The target is an ATP-binding protein from Thermomonosporaceae, possibly one domain of it: MGGAVPEVWISAADGCDMVRADAVVMFRMDHTGRLTAQLRDEAKVSVTLLEGSSGSGHPPADFHRRLARAIAELADSSGAHLIRAESTDGAWSWISEAL

The starting design was a 94-residue minibinder: SNLRAEFENVMSWIPVFVRDVEEEGAKYISVEEAKRLAARLTAALREAYRNGDAERLSRLSEAFYHLYEVALDPKSSKAEYEAALAELERLINQ

Here is the predicted structure of the unmutated complex.
């Protein structure tokens, strides 16, 4: 009895770390296109999810809201998932893959 | 580069810039000045997009993002702000 909950992971900007979505209490997007996640149990600890960039395009201002939506869309899935940002010809999206 | 994606991205940040000036304050620009600048920038961006002028759209966007960074950074000097504003206004007036 009881339900399985999906494991949703988000890729860090450097590709070396993954962050559990349920460990995040805040997403912050700044004007340089940098996106950070603040973790629940360490209020001063944040993880960079996007570095931002100059000359390569700038994500939309609501891109962190789109991440929250992508996480929510996986709520009824099973298993583990990894979400990462992708930019193709300046068009930004969050993509997910089953692990 | 995707002209529509770049246009939509920069347009999405203009109201955020105005909101940040209003809520956080900015050392060198009032909210009223930010709103007037936003309106002029919006018009210039729409014109560039309408004409398919990718180079102008990109230059306007880059100048706007730089101004935004300088305007909201408490460590910026007046000279840095004035230079960033002058460049953006130059591009708007082309």
């Amino acid at each position: 009895m009881g339900g399985a909950v999906p494991e949703v992971w988000i890729s860090a900007a450097d590709g070396c770390d993954m962050v559990r979505a349920d460990a995040v209490v805040m997403f912050r997007m700044d004007h340089t296109g940098r996106l950070t996640a603040q973790l629940r149990d360490e209020a001063k600890v944040s993880v960079t999810l996007l570095e931002g960039s100059s000359g390569s395009g700038h994500p939309p201002a609501d891109f962190h809201r789109r991440l929250a939506r992508a996480i929510a869309e996986l709520a009824d899935s099973s298993g583990a998932h990894l979400i990462r940002a992708e930019s193709t010809d300046g068009a930004w999206s969050w993509i997910s893959e089953a692990l | 580069s995707n002209l529509r994606a770049e246009f939509e991205n920069v347009m999405s940040w203009i109201p955020v810039f105005v909101r940040d000036v209003e809520e956080e304050g900015a050392k060198y620009i009032s909210v009223e000045e930010a709103k007037r600048l936003a309106a002029r920038l919006t018009a210039a961006l729409r014109e560039a997009y309408r004409n398919g002028d990718a180079e102008r759209l990109s230059r306007l966007s880059e100048a706007f993002y730089h101004l935004y960074e300088v305007a909201l950074d408490p460590k910026s000097s007046k000279a840095e702000y004035e230079a960033a504003l002058a460049e953006l206004e130059r591009l708007i007036n082309q």

The target site was largely made of loops, including H31, T32, S53, the H58 to A61 stretch, D89 and G90, with neighbouring strands supplying M29, D30, G33, A91 and W92. The binder faced it with N2, A5, N9, S12 and W13 on helix 1, and Y65, Y68 and E69 on helix 3. Every structure and outcome here was computed, not measured. Each step made one substitution in the best binder so far, called the reference.

The first step, E to D at position 62, left predicted binding unchanged. Neither acid held a steady target contact from this spot on helix 3. The binder's L72 picked up a contact with the target's H31, without apparent benefit, and the starting design remained the reference.

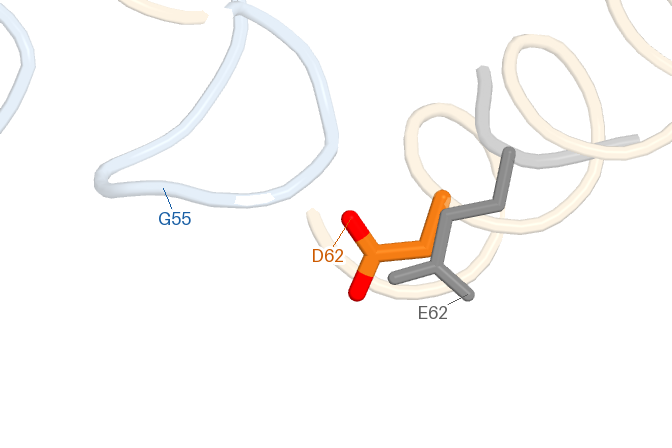
E to D at position 62 near the target's G55, with the old side chain gray, the new one orange and target residues blue. In every panel, a dashed line is a polar contact in that particular model; the discussion ignores those that don't recur across predictions.

E to K at position 22 made no real difference to predicted binding. This helix 1 residue had no lasting contact with the target in either form, which probably explains why reversing its charge mattered so little.

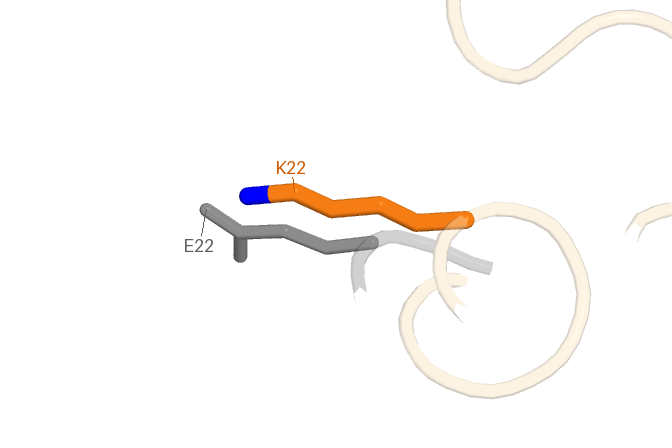
E to K at position 22, with no target residue close enough to draw.

With W to F at position 13 came a large predicted loss. The tryptophan had lain against the target's M29, D30, H31, P60 and A61 and hydrogen bonded to the backbone of P59. The variant could not be placed reliably. Phenylalanine is smaller and lacks the indole NH, so it probably could neither fill the space nor replace the bond.

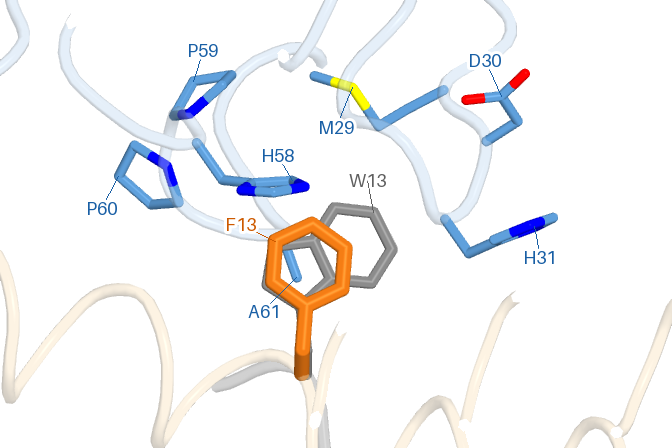
W to F at position 13, with the target's M29, D30, H31 and H58 to A61.

N to V at position 2 was neutral for predicted binding. Valine still leaned on the target's D89, but the main-chain hydrogen bond between the two residues disappeared, suggesting that it had contributed little.

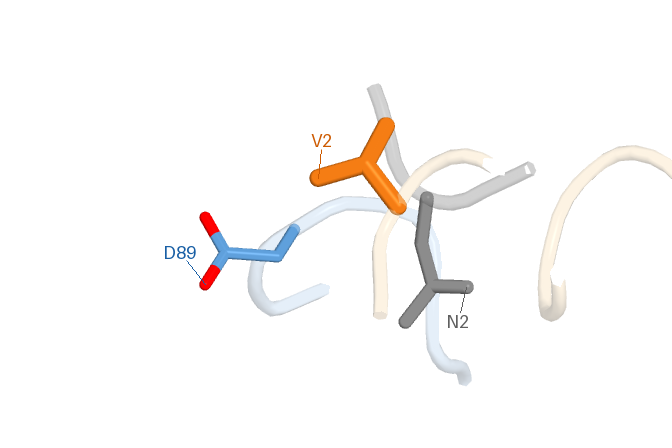
N to V at position 2, beside the target's D89.

N to K at position 9 reduced predicted binding. Asparagine, on helix 1, had hydrogen bonded to the backbone of the target's H58 and rested against P60. Lysine can also donate hydrogen bonds, but the model found no dependable arrangement with it.

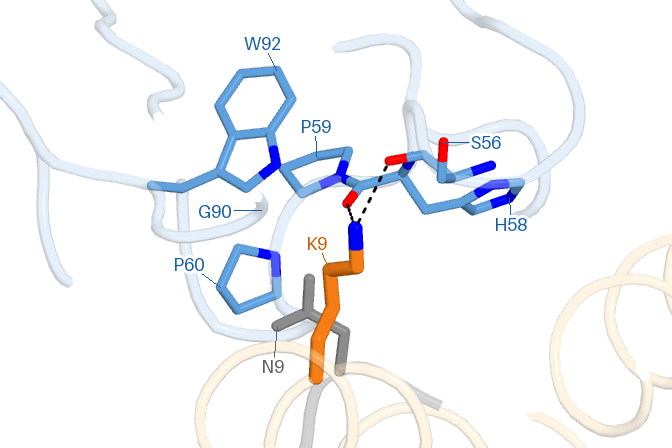
N to K at position 9, among the target's S56, H58, P59, P60, G90 and W92.

Predicted binding held steady after S to N at position 1. Both residues only grazed the target's D89 from the tip of the chain.

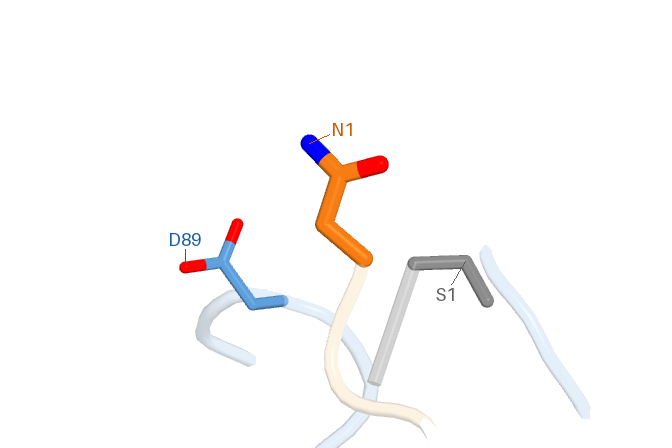
S to N at position 1, near the target's D89.

Y to M at position 68 brought a large predicted gain and gave a new reference. Both side chains lay against the target's H31, and the binder's L72 now touched H31 too. That contact had appeared without benefit in the first step, so the contacts alone did not explain the gain. Possibly the bulky tyrosine ring had kept helix 3 from settling against the target.

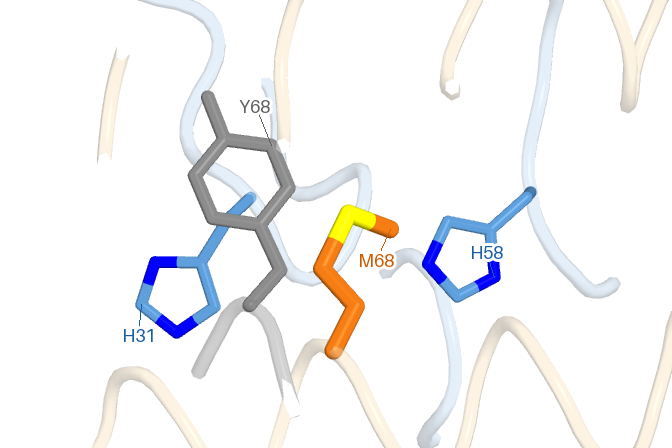
Y to M at position 68, with the target's H31 and H58.

M to N at position 68 left predicted binding about where it was. Asparagine traded methionine's packing against the target's H31 for a hydrogen bond to its backbone. Since such different residues did equally well, shedding the tyrosine probably mattered more than methionine's own chemistry. The reference kept M68.

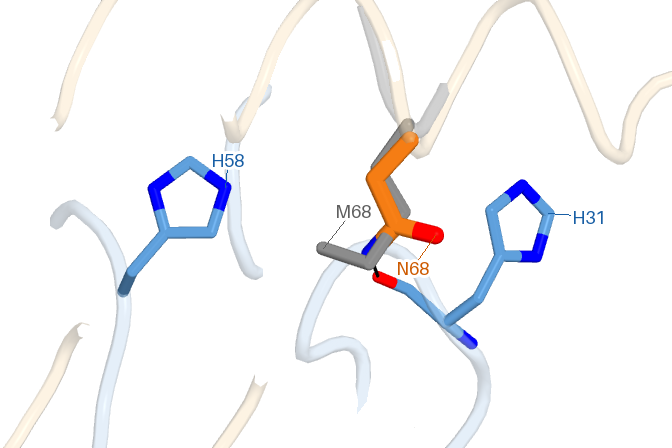
M to N at position 68, with the target's H31 and H58.

L to N at position 72 produced a predicted loss. Asparagine kept leucine's contact with the target's H31 and added a hydrogen bond to it. Elsewhere, the binder's N9 regained its bond to the H58 backbone, while W13 lost touch with the target's G33. A nonpolar surface may suit the histidine ring better than an amide, which must give up water to bind.

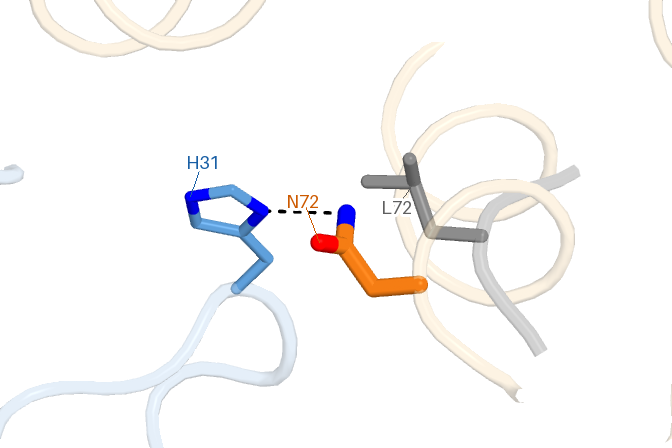
L to N at position 72, beside the target's H31.

N to Y at position 9 sharply reduced predicted binding. In the reference, asparagine sat against the target's P60 and hydrogen bonded to the backbone of G90. The variant had no trustworthy placement, perhaps because a rigid ring fitted poorly between those loops.

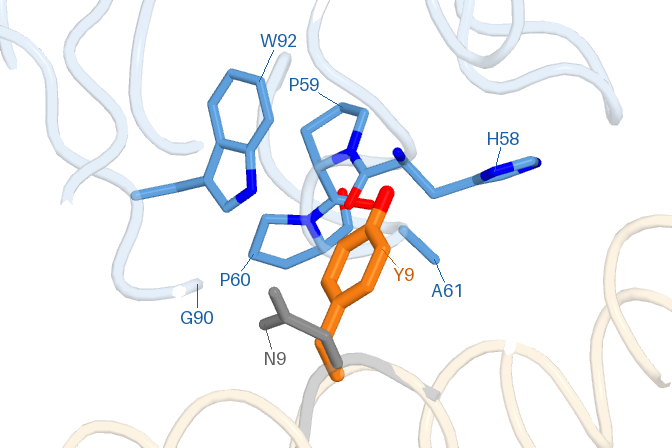
N to Y at position 9, with the variant laid onto the earlier design's pose, among the target's H58 to A61, G90 and W92.

For N to D at position 9, the result was a large predicted loss. Aspartate still touched the target's P60, but the bond to G90 was gone. It has nearly the shape of asparagine but cannot donate a hydrogen bond, and its charge would be unwelcome near backbone carbonyls, so polar chemistry seemed to matter beyond size.

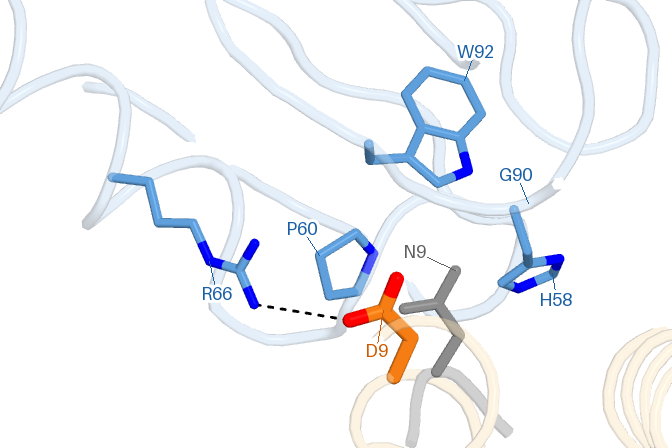
N to D at position 9, with the target's H58, P60, R66, G90 and W92.

N to M at position 9 left predicted binding much reduced, with no reliable bound arrangement. Methionine is flexible and could in principle cover the target's P60, but its side chain has no donor to replace asparagine's bond to G90.

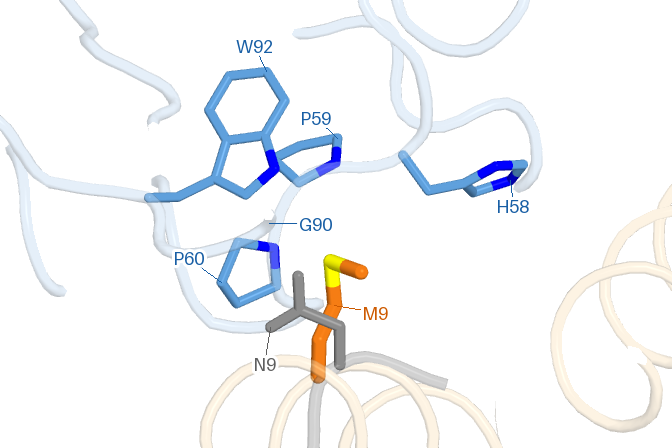
N to M at position 9, with the target's H58, P59, P60, G90 and W92.

E to Q at position 69 gave neither a predicted gain nor a loss. Glutamate had touched the target's T32 and hydrogen bonded to S53, whereas glutamine lay against H31 and T32 without that bond. At this side-chain length, the charge and the bond appeared dispensable.

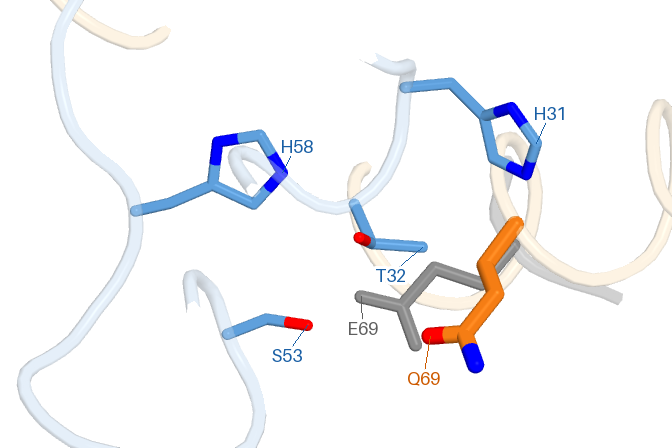
E to Q at position 69, with the target's H31, T32, S53 and H58.

N to R at position 9 improved predicted binding, and the variant became the reference. Arginine hydrogen bonded to the target's backbone at H58 instead of G90 and lay along P59 as well as P60, although the binder's W13 lost its own P60 contact. The long chain probably covered the prolines while the guanidinium served as donor. Like asparagine's amide, that group is flat and offers hydrogens in several directions, which may be what lysine lacked.

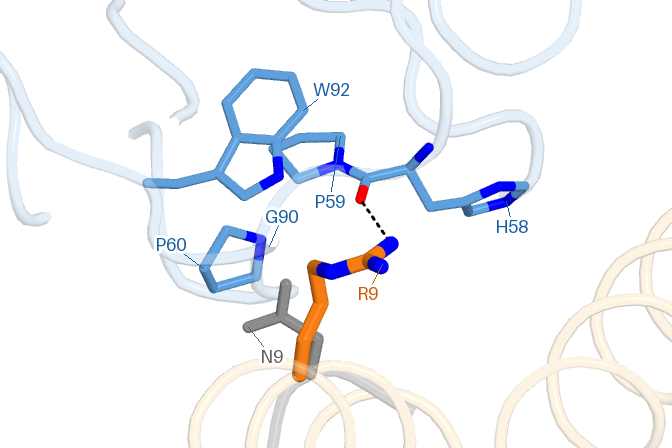
N to R at position 9, with the target's H58, P59, P60, G90 and W92.

After E to V at position 6, predicted binding was unchanged. Either residue merely brushed the target's G90. The binder's R9 added a hydrogen bond to the G90 backbone, but the substitution was not carried forward.

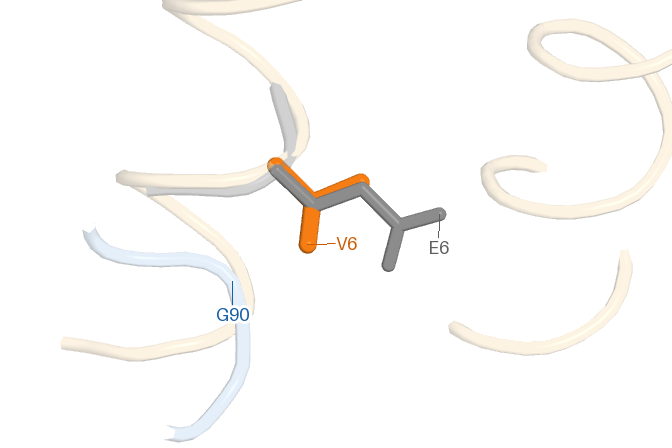
E to V at position 6, near the target's G90.

E to D at position 69 delivered a predicted gain and was adopted into the reference. Aspartate kept the contact with the target's T32 and the bond to S53 while letting go of H31. The binder's M68 moved from H31 to H58, and W13 lost contact with the target's D30. As glutamine had changed little, the shorter reach was the likely advantage, perhaps letting helix 3 sit more comfortably.

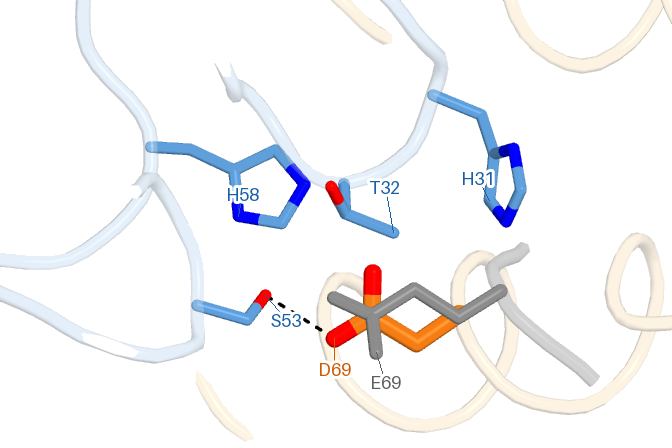
E to D at position 69, with the target's H31, T32, S53 and H58.

R to I at position 9 caused a large predicted loss. In this reference, arginine bonded to the backbone of both H58 and G90 and covered P59 and P60. Isoleucine retained only the P60 contact, and W13's return to the target's D30 did not compensate. Nonpolar contact alone again seemed insufficient here.

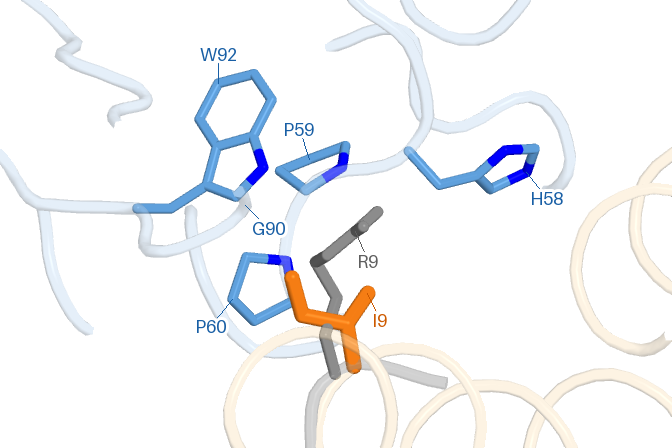
R to I at position 9, with the target's H58, P59, P60, G90 and W92.

L to N at position 72, now alongside R9 and D69, greatly reduced predicted binding. Asparagine touched the target's H31 and T32, this time without a hydrogen bond. The binder's W13 reached P60, D20 met H31 and D69 bonded to H58, while M68 came away from H58. These new contacts evidently did not make up for the change, consistent with a preference for leucine's nonpolar surface.

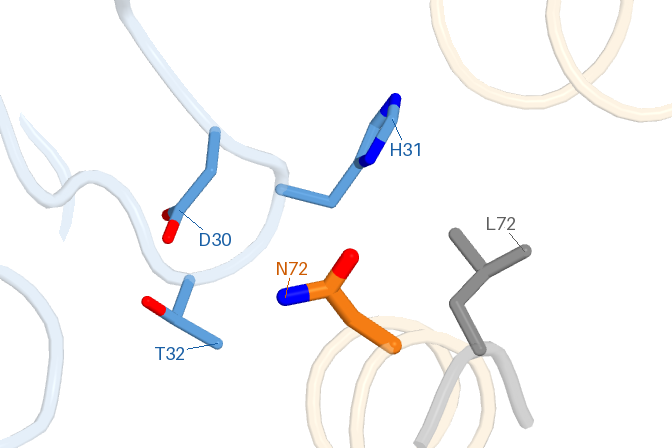
L to N at position 72, with the target's D30, H31 and T32.

W to F at position 13, retested in this reference, gave a large predicted loss. Tryptophan had been nestled among the target's M29, H31, G33, H58 and A61, still bonded to the P59 backbone. Once more the variant could not be positioned with any certainty, suggesting that the earlier gains had not lessened the need for the indole.

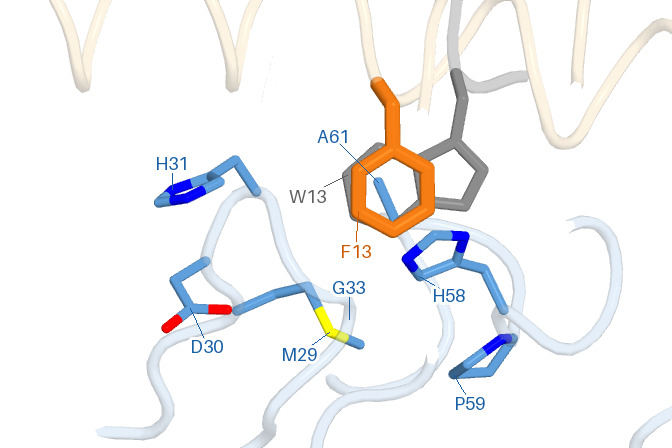
W to F at position 13, with the target's M29, D30, H31, G33, H58, P59 and A61.

The best design overall combined R9, M68 and D69, with a confidently modelled interface and predicted binding far above the start: SNLRAEFERVMSWIPVFVRDVEEEGAKYISVEEAKRLAARLTAALREAYRNGDAERLSRLSEAFYHLMDVALDPKSSKAEYEAALAELERLINQ

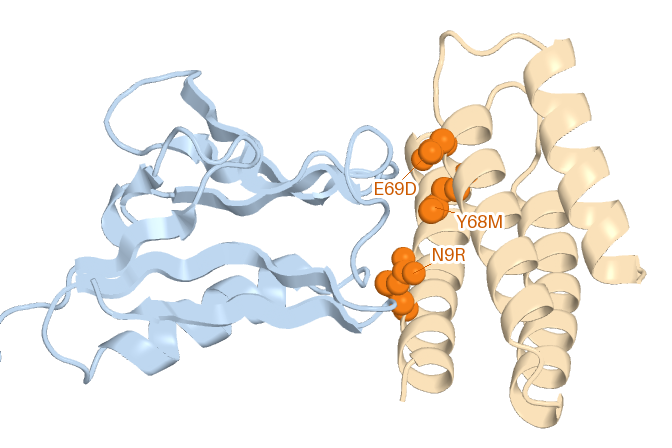
The whole final complex, with the target pale blue, the binder pale orange and side chains that differ from the start as orange spheres.

For this target, the predictions favor a helix 1 anchored by positions 13 and 9. Position 13 wants tryptophan, filling the space by the target's M29, H31 and A61 and bonding to the P59 backbone; even phenylalanine was a poor replacement. Position 9 wants a flat hydrogen-bond donor for the H58 and G90 backbone, best of all arginine, which also covers the prolines. Avoid K, D, Y, M and I there. The binder's A5 against A91 and S12 bonded to A61 completed this face, though neither was varied.

On helix 3, the predictions favor methionine or asparagine over tyrosine at 68, a short aspartate at 69 facing the target's T32 and S53, and leucine rather than asparagine at 72 against H31. The binder's Y65 lay against H58 but went untested. The substitutions tried at peripheral positions 1, 2, 6, 22 and 62 made little predicted difference, and an extra hydrogen bond was not by itself a sign of improvement.